User: The surface this antibody Fv covers is a stretch of beta strands, mixing charged and aromatic side chains, on an SHSP domain-containing protein from the TACK group.

The target is: MVDQIKLSMDIPGVEKKNLELKVSEKTVIVRASAVIGKRNVHYYRRIDLPVEIDPDSVKARLTAGVLEITARIKPRGFREVTVE

The starting design is: VH: DVQLQESGPSLVKPSQTLSLTCSVTGDPVEGGGWSWIRKFPGNRLEYMGFVDSDGDTNYNPSLKSRISITRDTSKNQYYLDLNSVTTEDTATYYCANAGGEYWGQGTLVTVSA VL: DIVLTQSPATLSVTPGNSVSLSCRASQSVDDFLHWYQQKSHESPRLLIKYASERLSGIPSRFSGSGSGTDFTLSINSVETEDFGMYFCQQELYQPLTFGGGTKLEIK

Predicted complex (target, then binder):
């Protein structure tokens, strides 16, 4: 059963300090900036998710100019409960 | 620094298409997200839509059948086309980056017979 | 559509005094709420993003707070250059929407 989503995008030249990632249950917004050569480059992407996610489960990794984002899919109307 | 400049007609007749250009300097248009916003008489702002860095568009549903936002990476410009205008489309039109950090100066477009 | 209700519609203040401007959303927009200033004959200027993040170059007398449905823009010790319109804008739900604005004017 697939219970997470993965997103990737190319943002070459971006350092983590210039990357802003905002998430909700339905939306991911990426803002980033870089200097490439003598040019300032501003990245913006809004992703409207096909399913609701748990925003607290979001993990992001920036490696070699590629931003990878993973998040757990939120089960509709149900939650896992740990029995003690 | 990023600069945006709107250009196009200041007067458009009802039923025609309003076409505006935003010229972008200091940032490649294909790398970012770009929006159109308009301000009606009476200070009401309306977010019309944007095009993101992948070329995907997002339009205000109130305009979806009439609006088109496109870009030309060779000219570093993006465009607004608004079809079938009425006098209710009279407004000051702004181009801006999607994050709202950079705006053009605004251009008043009057729709009048 | 998310309705953003700004109050008061007009706020008259003597320079040197502090003010708070209200923006209330018709449903939660989390912290996806931005504040713009627009002076006469100028384009909007982004002051605060994501409820409380002041942009570089914005004077520290501006601050934002709130989350969910209730948001406040505070201006400590208003200066004469601060008079103009203030708009909130939400970015969580499509279509993106603006509030009706608060006019800050000299008393």
């Amino acid at each position: 059963m697939v219970d997470q989503i993965k997103l990737s995008m190319d943002i070459p030249g971006v350092e983590k300090k210039n990357l802003e990632l905002k998430v909700s249950e339905k939306t991911v917004i990426v803002r980033a900036s870089a200097v490439i050569g003598k040019r300032n480059v501003h990245y913006y992407r809004r992703i409207d998710l096909p399913v609701e996610i748990d925003p607290d489960s979001v993990k992001a990794r920036l490696t070699a100019g590629v931003l990878e984002i993973t998040a757990r899919i939120k089960p509709r109307g149900f939650r896992e409960v740990t029995v003690e | 620094d990023v600069q945006l400049q709107e250009s196009g007609p200041s007067l458009v007749k009802p039923s025609q298409t309003l076409s505006l250009t935003c010229s972008v300097t200091g940032d490649p248009v294909e790398g970012g997200g770009w929006s159109w916003i308009r301000k009606f008489p009476g200070n009401r702002l309306e977010y019309m839509g944007f095009v993101d860095s992948d070329g995907d568009t997002n339009y205000n549903p109130s305009l979806k059948s009439r609006i088109s936002i496109t870009r030309d990476t060779s000219k570093n410009q993006y465009y607004l086309d608004l079809n079938s205008v009425t006098t209710e489309d009279t407004a000051t039109y702004y181009c801006a980056n999607a994050g709202g950090e950079y705006w053009g100066q605004g251009t008043l477009v009057t729709v009048s017979a | 559509d998310i309705v953003l209700t700004q109050s008061p519609a007009t706020l008259s203040v003597t320079p040197g005094n502090s003010v708070s401007l209200s923006c209330r959303a018709s449903q939660s927009v989390d912290d996806f709420l931005h504040w713009y200033q627009q002076k006469s004959h100028e384009s909007p200027r982004l002051l605060i993003k994501y409820a409380s993040e002041r942009l570089s170059g914005i004077p520290s007398r501006f601050s934002g707070s709130g989350s969910g449905t209730d948001f406040t823009l505070s201006i400590n010790s208003v200066e004469t250059e601060d008079f103009g319109m203030y708009f909130c804008q939400q970015e969580l739900y499509q279509p993106l929407t603006f509030g009706g604005g608060t006019k800050l004017e000299i008393k």

How does the Fv sit there?

Model: VH lies along target residues R39 to R46, while VL covers E20 to S24, I29 and R31 and reaches R46 and D48. Every structure and binding effect here is a computed prediction, not a measurement. Numbering is sequential along each chain; binder residues carry VH or VL, and unlabelled residues are the target's.

User: What does the first step, VL E91Y with VL L96Y in CDR-L3, do?

Model: It is computed to be unfavorable. VL E91 forms a salt bridge with R31 and hydrogen-bonds to Y44, while VL L96 grazes R46. The variant has no reliable pose, but losing the charge that pairs with R31 is a plausible cost.

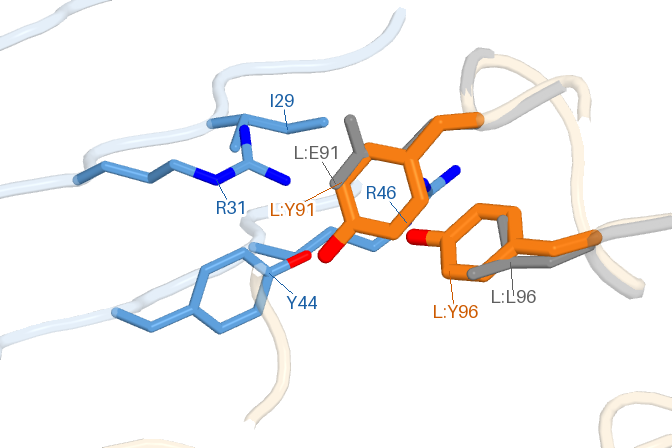
VL E91Y and VL L96Y overlaid on the earlier pose near R31, Y44 and R46, with old side chains gray, new ones orange and target residues blue. These views use one predicted model apiece and draw its polar contacts as dashes; the text counts only contacts that most of the models share.

User: And VH D27T in CDR-H1 with VL L96V?

Model: Expect a weaker binder. VH D27 hydrogen-bonds to both the side chain and backbone of H42, which uncharged threonine may not reproduce. The new pose is uncertain, and the smaller VL V96 could also contribute.

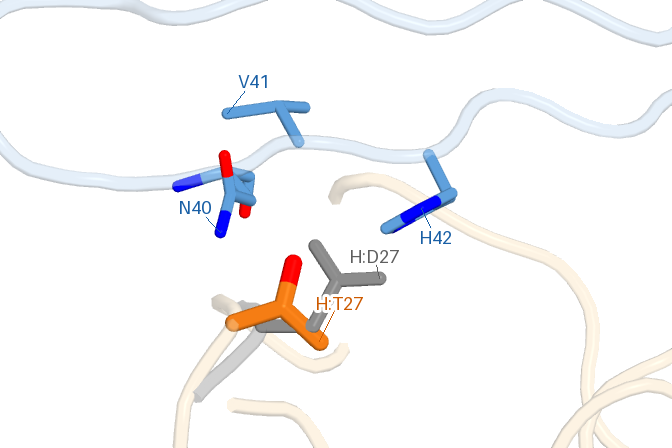
VH D27T overlaid on the earlier pose beside N40, V41 and H42.

User: What about VH G33Y in CDR-H1 and VL D31E in CDR-L1?

Model: This pair is computed to be unfavorable, with no dependable pose. VH G33 skims Y44, where a ring may not fit. The longer glutamate keeps the charge of VL D31 but might misalign its salt bridge to K22.

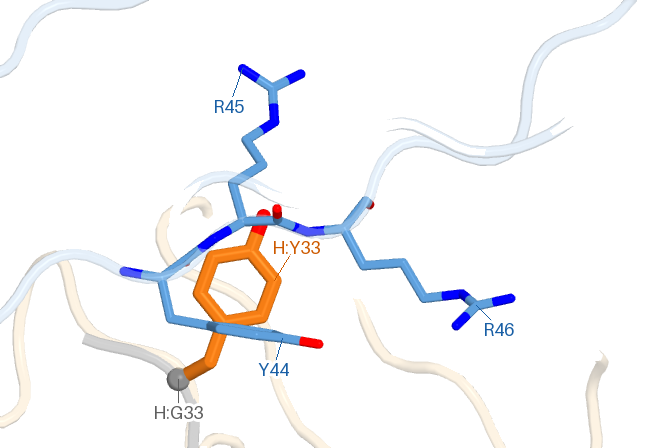
VH G33Y overlaid on the earlier pose near Y44, R45 and R46.

User: How about VH G31I in CDR-H1 with VH G99H in CDR-H3?

Model: The result is expected to be a stronger binder and becomes the current lead. Both glycines only brush the target. Now VH I31 rests on V41 and Y43, and VH H99 lies against R31, H42 and Y44, hydrogen-bonding to the backbone of Y43. Elsewhere, VH G26 gains a backbone hydrogen bond with N40, and VH D52 meets Y44. Filling empty space probably helps, though neither mutation is isolated.

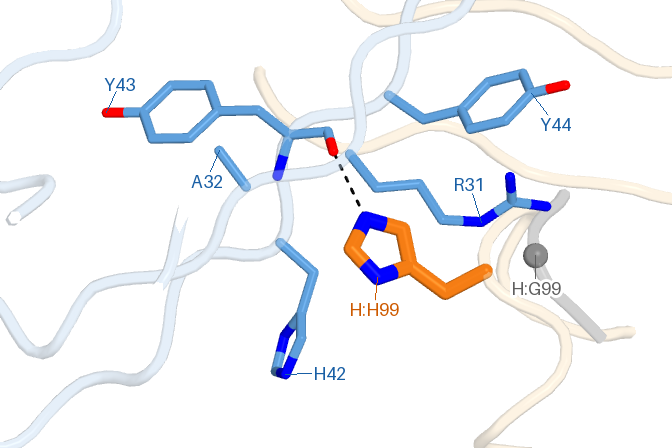
VH G99H among R31, H42, Y43 and Y44.

User: Next, VH A98D in CDR-H3 and VL F32Y in CDR-L1?

Model: They are computed to be strongly unfavorable, leaving the pose unresolved. VH A98 sits against Y44, and VL F32 covers K22, V23, S24 and I29. Adding a charge or hydroxyl at such close contacts may bury a polar group without a partner.

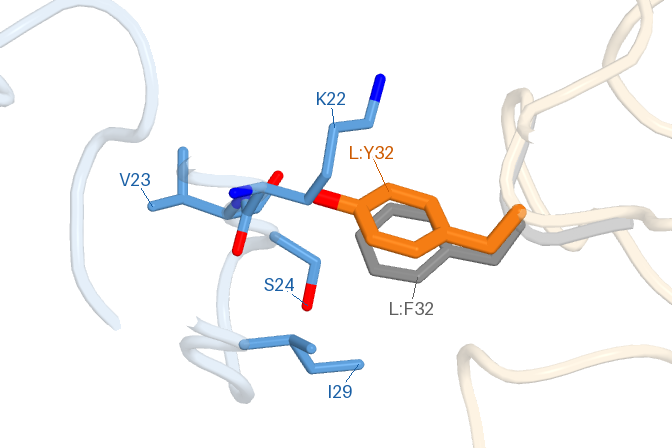
VL F32Y overlaid on the earlier pose beside K22, V23, S24 and I29.

User: What happens with VH P28Y in CDR-H1 and VL F32W?

Model: A much weaker binder is expected, with no trustworthy pose. VH P28 leans on R39 and V41, and its rigidity may shape the loop. Tryptophan could be too broad for the space VL F32 fills.

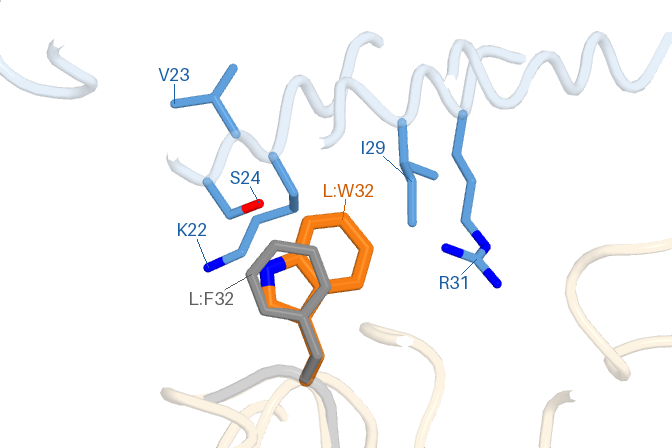
VL F32W overlaid on the earlier pose near K22, S24, I29 and R31.

User: And VL D30E in CDR-L1 with VL L96Y?

Model: This step is computed to be strongly favorable, giving a new current lead. The old residues hardly reach the target, whereas the longer VL E30 hydrogen-bonds to S24, and VL Y96 hydrogen-bonds to Y44 while lying against R46. Either could drive the gain. VL L96Y also appears in the first step, so that loss may stem from VL E91Y, although the backgrounds differ.

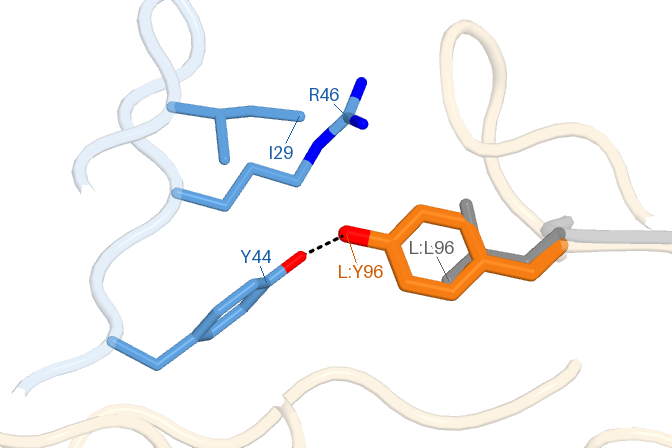
VL L96Y beside I29, Y44 and R46.

User: What of VH P28F, VH N97T in CDR-H3 and VL F32N?

Model: Together they are expected to make a far weaker binder, and the pose is uncertain. The proline against R39 and V41 goes again, and small, polar asparagine probably cannot cover I29 as VL F32 does. VH N97 only grazes H42, so its part is unclear.

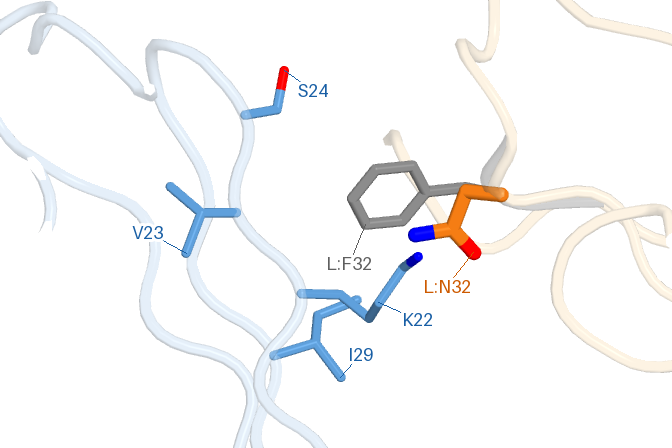
VL F32N overlaid on the earlier pose near K22, V23, S24 and I29.

User: How do VH G33F, VH H99Y and, in CDR-L1, VL H34Y fare?

Model: The combination is computed to be highly unfavorable. VH G33 skims H42 and Y44, VL H34 skims R31, and VH H99 already nestles among those residues. Larger rings may crowd this area, though no reliable pose shows it.

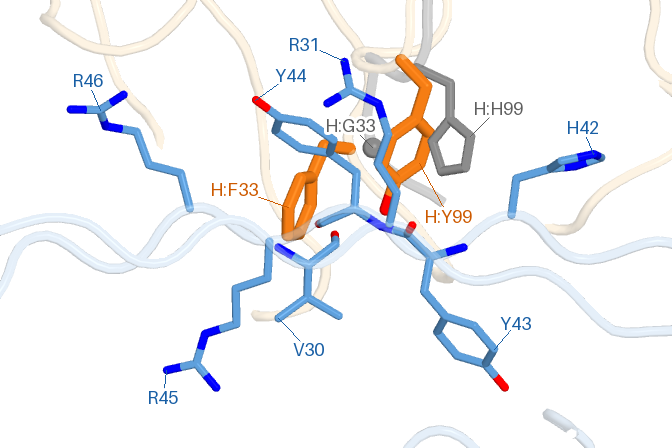
VH H99Y and VH G33F overlaid on the earlier pose around R31, H42 and Y44.

User: And VH S53V in CDR-H2 with VH A98H?

Model: The expectation is a much weaker binder, without a settled pose. VH S53 hydrogen-bonds to the backbone of Y44 through both its own backbone and its hydroxyl, which valine lacks. Histidine may also be too large where VH A98 meets Y44.

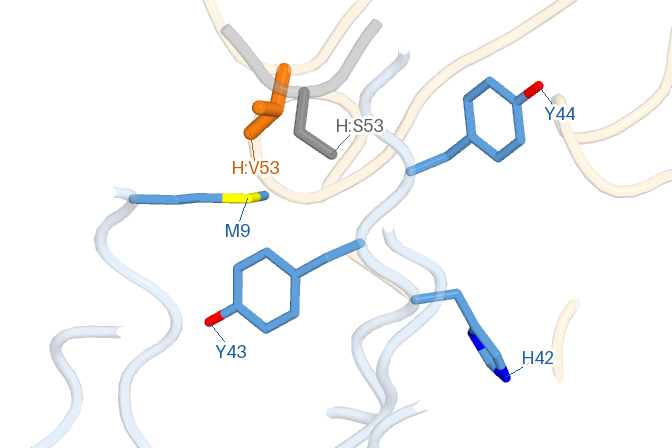
VH S53V overlaid on the earlier pose near H42, Y43 and Y44.

User: What about VH F50T in CDR-H2 and the framework mutation VL K49Y?

Model: These are computed to be very unfavorable. They remove the ring lying against Y44 and R46 and the lysine that forms a salt bridge with E20. Either loss could matter, and the new pose is unreliable.

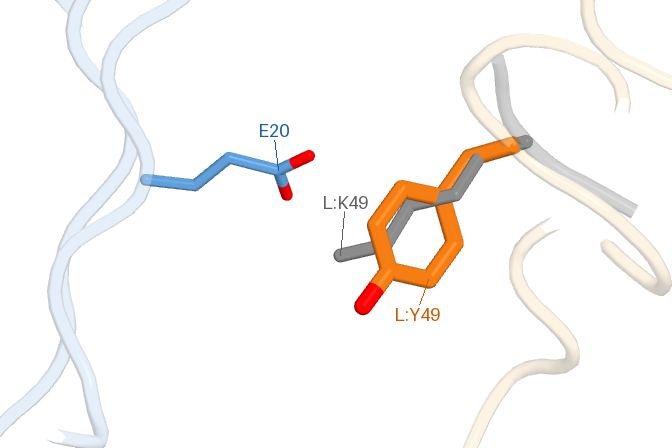
VL K49Y beside E20.

User: Suppose VH I31L comes with VH S53T and VH T57I in CDR-H2?

Model: That variant is expected to be a stronger binder and takes over as the current lead. Threonine keeps serine's hydroxyl and its bonds to the Y44 backbone, and adds contact with R45. VH L31 keeps V41 but lets go of Y43, while VH D27 picks up N40. VH position 57 makes no lasting contact before or after. The R45 contact is a plausible benefit, but the mutations share the credit.

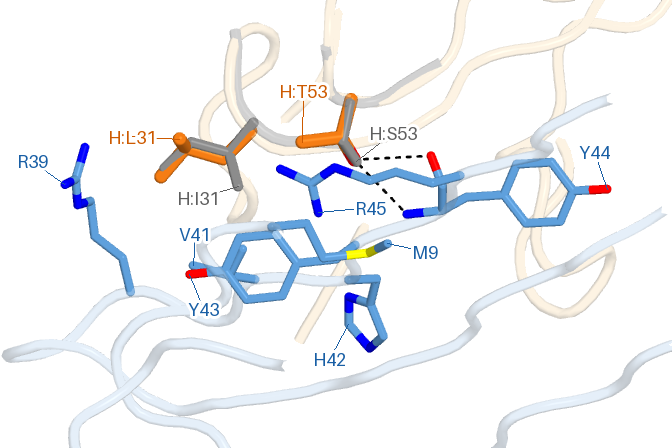
VH S53T and VH I31L along V41, Y43, Y44 and R45.

User: And VH D27E with VL Y50Q in CDR-L2?

Model: This is computed to be unfavorable. VH E27 preserves the hydrogen bonds to H42, trading contact with N40 for V41. VL Y50 spans E20, K22 and R31; glutamine still meets K22 and hydrogen-bonds to E20, but loses the contact and hydrogen bond with R31. VH H99 also loses its backbone bond to R31, although VL E91 gains contact with Y44. A looser hold on R31 is the likeliest explanation.

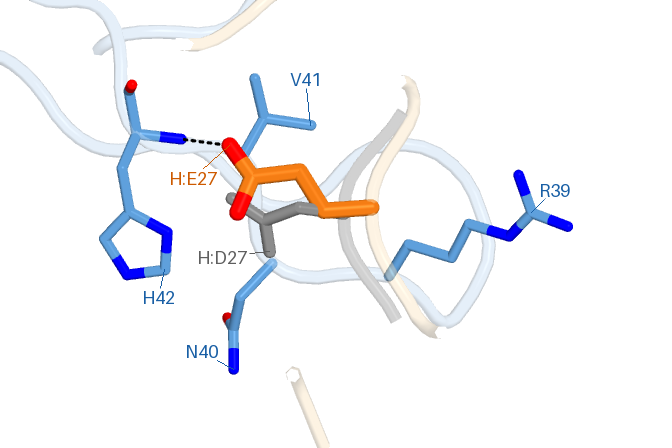
VH D27E beside R39, N40, V41 and H42.

User: What follows from VH G33R, VH F50W and VL L92I in CDR-L3?

Model: A far weaker binder is expected, with its placement uncertain. Both VH mutations add bulk near Y44, and arginine brings positive charge to an arginine-rich surface. VL L92 bonds to R46 through its backbone, which isoleucine could in principle still do.

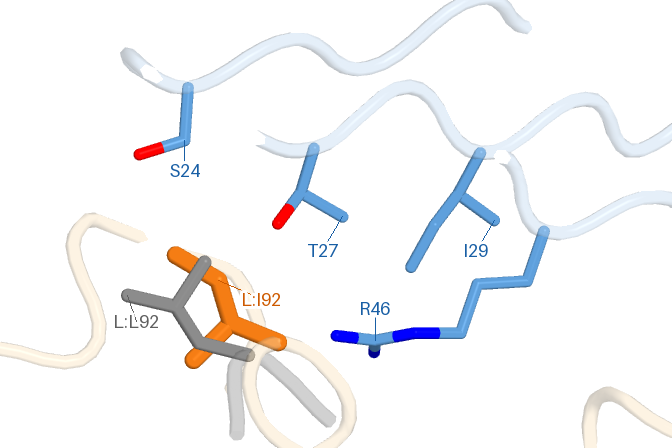
VL L92I overlaid on the earlier pose near S24, T27, I29 and R46.

User: How about VH G26N in CDR-H1 with VH A98M?

Model: The step is computed to be strongly unfavorable and yields no convincing pose. VH G26 brushes R39 and N40 and may allow a backbone shape that asparagine resists. Methionine is another larger replacement for the alanine against Y44, suggesting limited room.

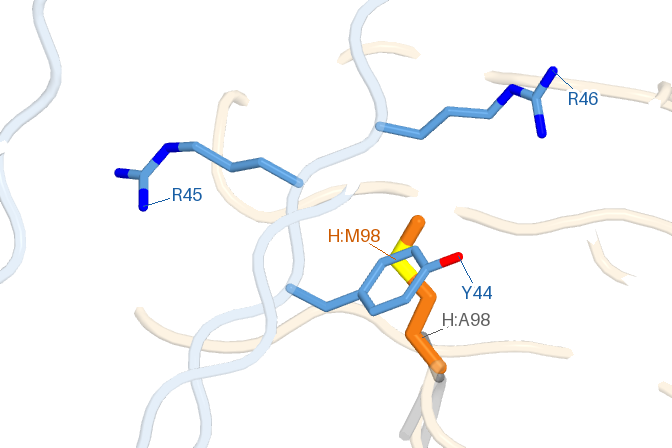
VH A98M overlaid on the earlier pose near Y44, R45 and R46.

User: What if VH H99G and VL Y96L restore the starting residues?

Model: The change is computed to be roughly neutral, so the current lead stays. Glycine keeps only the backbone bond to R31, and leucine loses the bond to Y44 and just grazes R46. Meanwhile VH E101 gains a salt bridge with R31, and VL H34 a hydrogen bond to it. These may compensate, so neither ring appears indispensable.

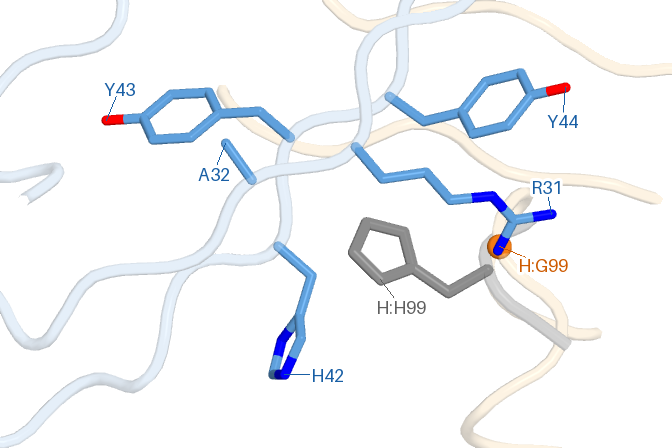
VH H99G among R31, H42, Y43 and Y44.

User: And VH P28L, VH T53L and VH A98I?

Model: Expect a much weaker binder, with no reliable pose. The step removes the proline against R39 and the hydroxyl bonded to the Y44 backbone, and enlarges the alanine against Y44. Any of these could be responsible.

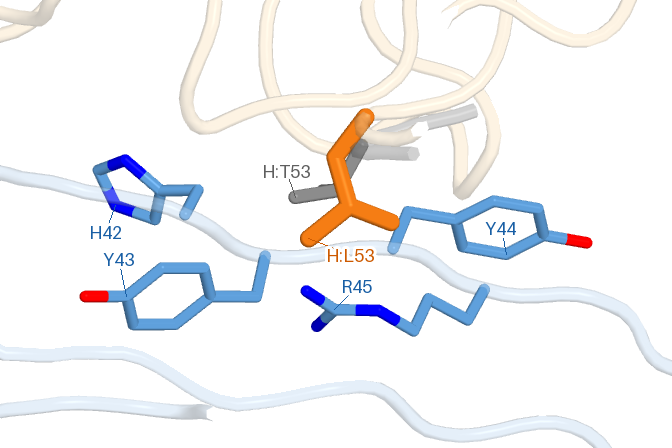
VH T53L overlaid on the earlier pose near Y43, Y44 and R45.

User: Which design comes out best overall?

Model: The current lead, which carries VH G31L, S53T, T57I and G99H, and VL D30E and L96Y. It has a confidently modelled interface and is expected to be a much stronger binder than the start.

Its sequence is: VH: DVQLQESGPSLVKPSQTLSLTCSVTGDPVELGGWSWIRKFPGNRLEYMGFVDTDGDINYNPSLKSRISITRDTSKNQYYLDLNSVTTEDTATYYCANAHGEYWGQGTLVTVSA VL: DIVLTQSPATLSVTPGNSVSLSCRASQSVEDFLHWYQQKSHESPRLLIKYASERLSGIPSRFSGSGSGTDFTLSINSVETEDFGMYFCQQELYQPYTFGGGTKLEIK

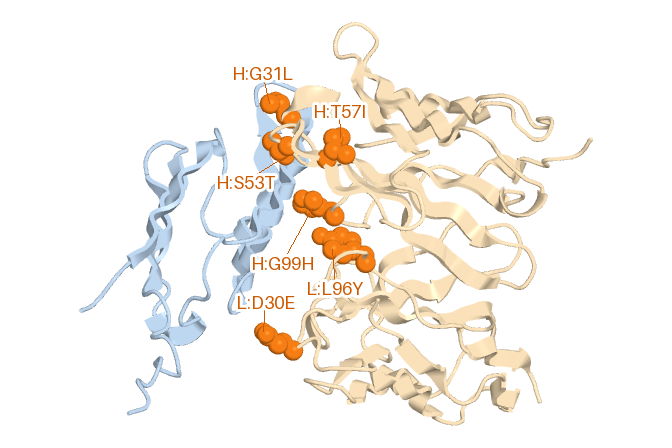
The final complex, with the target pale blue, the binder pale orange and side chains that differ from the start as orange spheres.

User: So what does this target want from a binder?

Model: The predictions favor complementary charges: VL E91 at R31, VL D31 at K22, VH D54 at R45 and VL K49 at E20. They favor aromatic cover from VH F50 over Y44 and R46, VL F32 over K22 to S24 and I29, and VL Y50 reaching R31.

Along the strand from V41 to R45, they favor an aliphatic residue at VH 31, an acid at VH 27 bonding to H42, and a small hydroxyl-bearing residue at VH 53. VL E30 adds a bond to S24, while VH H99 and VL Y96 fit but seem replaceable as a pair.

They disfavor enlarging VH G33 or VH A98 beside Y44, replacing VH P28 or VL F32, and giving up salt bridges. Since every step combines mutations, each preference for a single position remains an inference.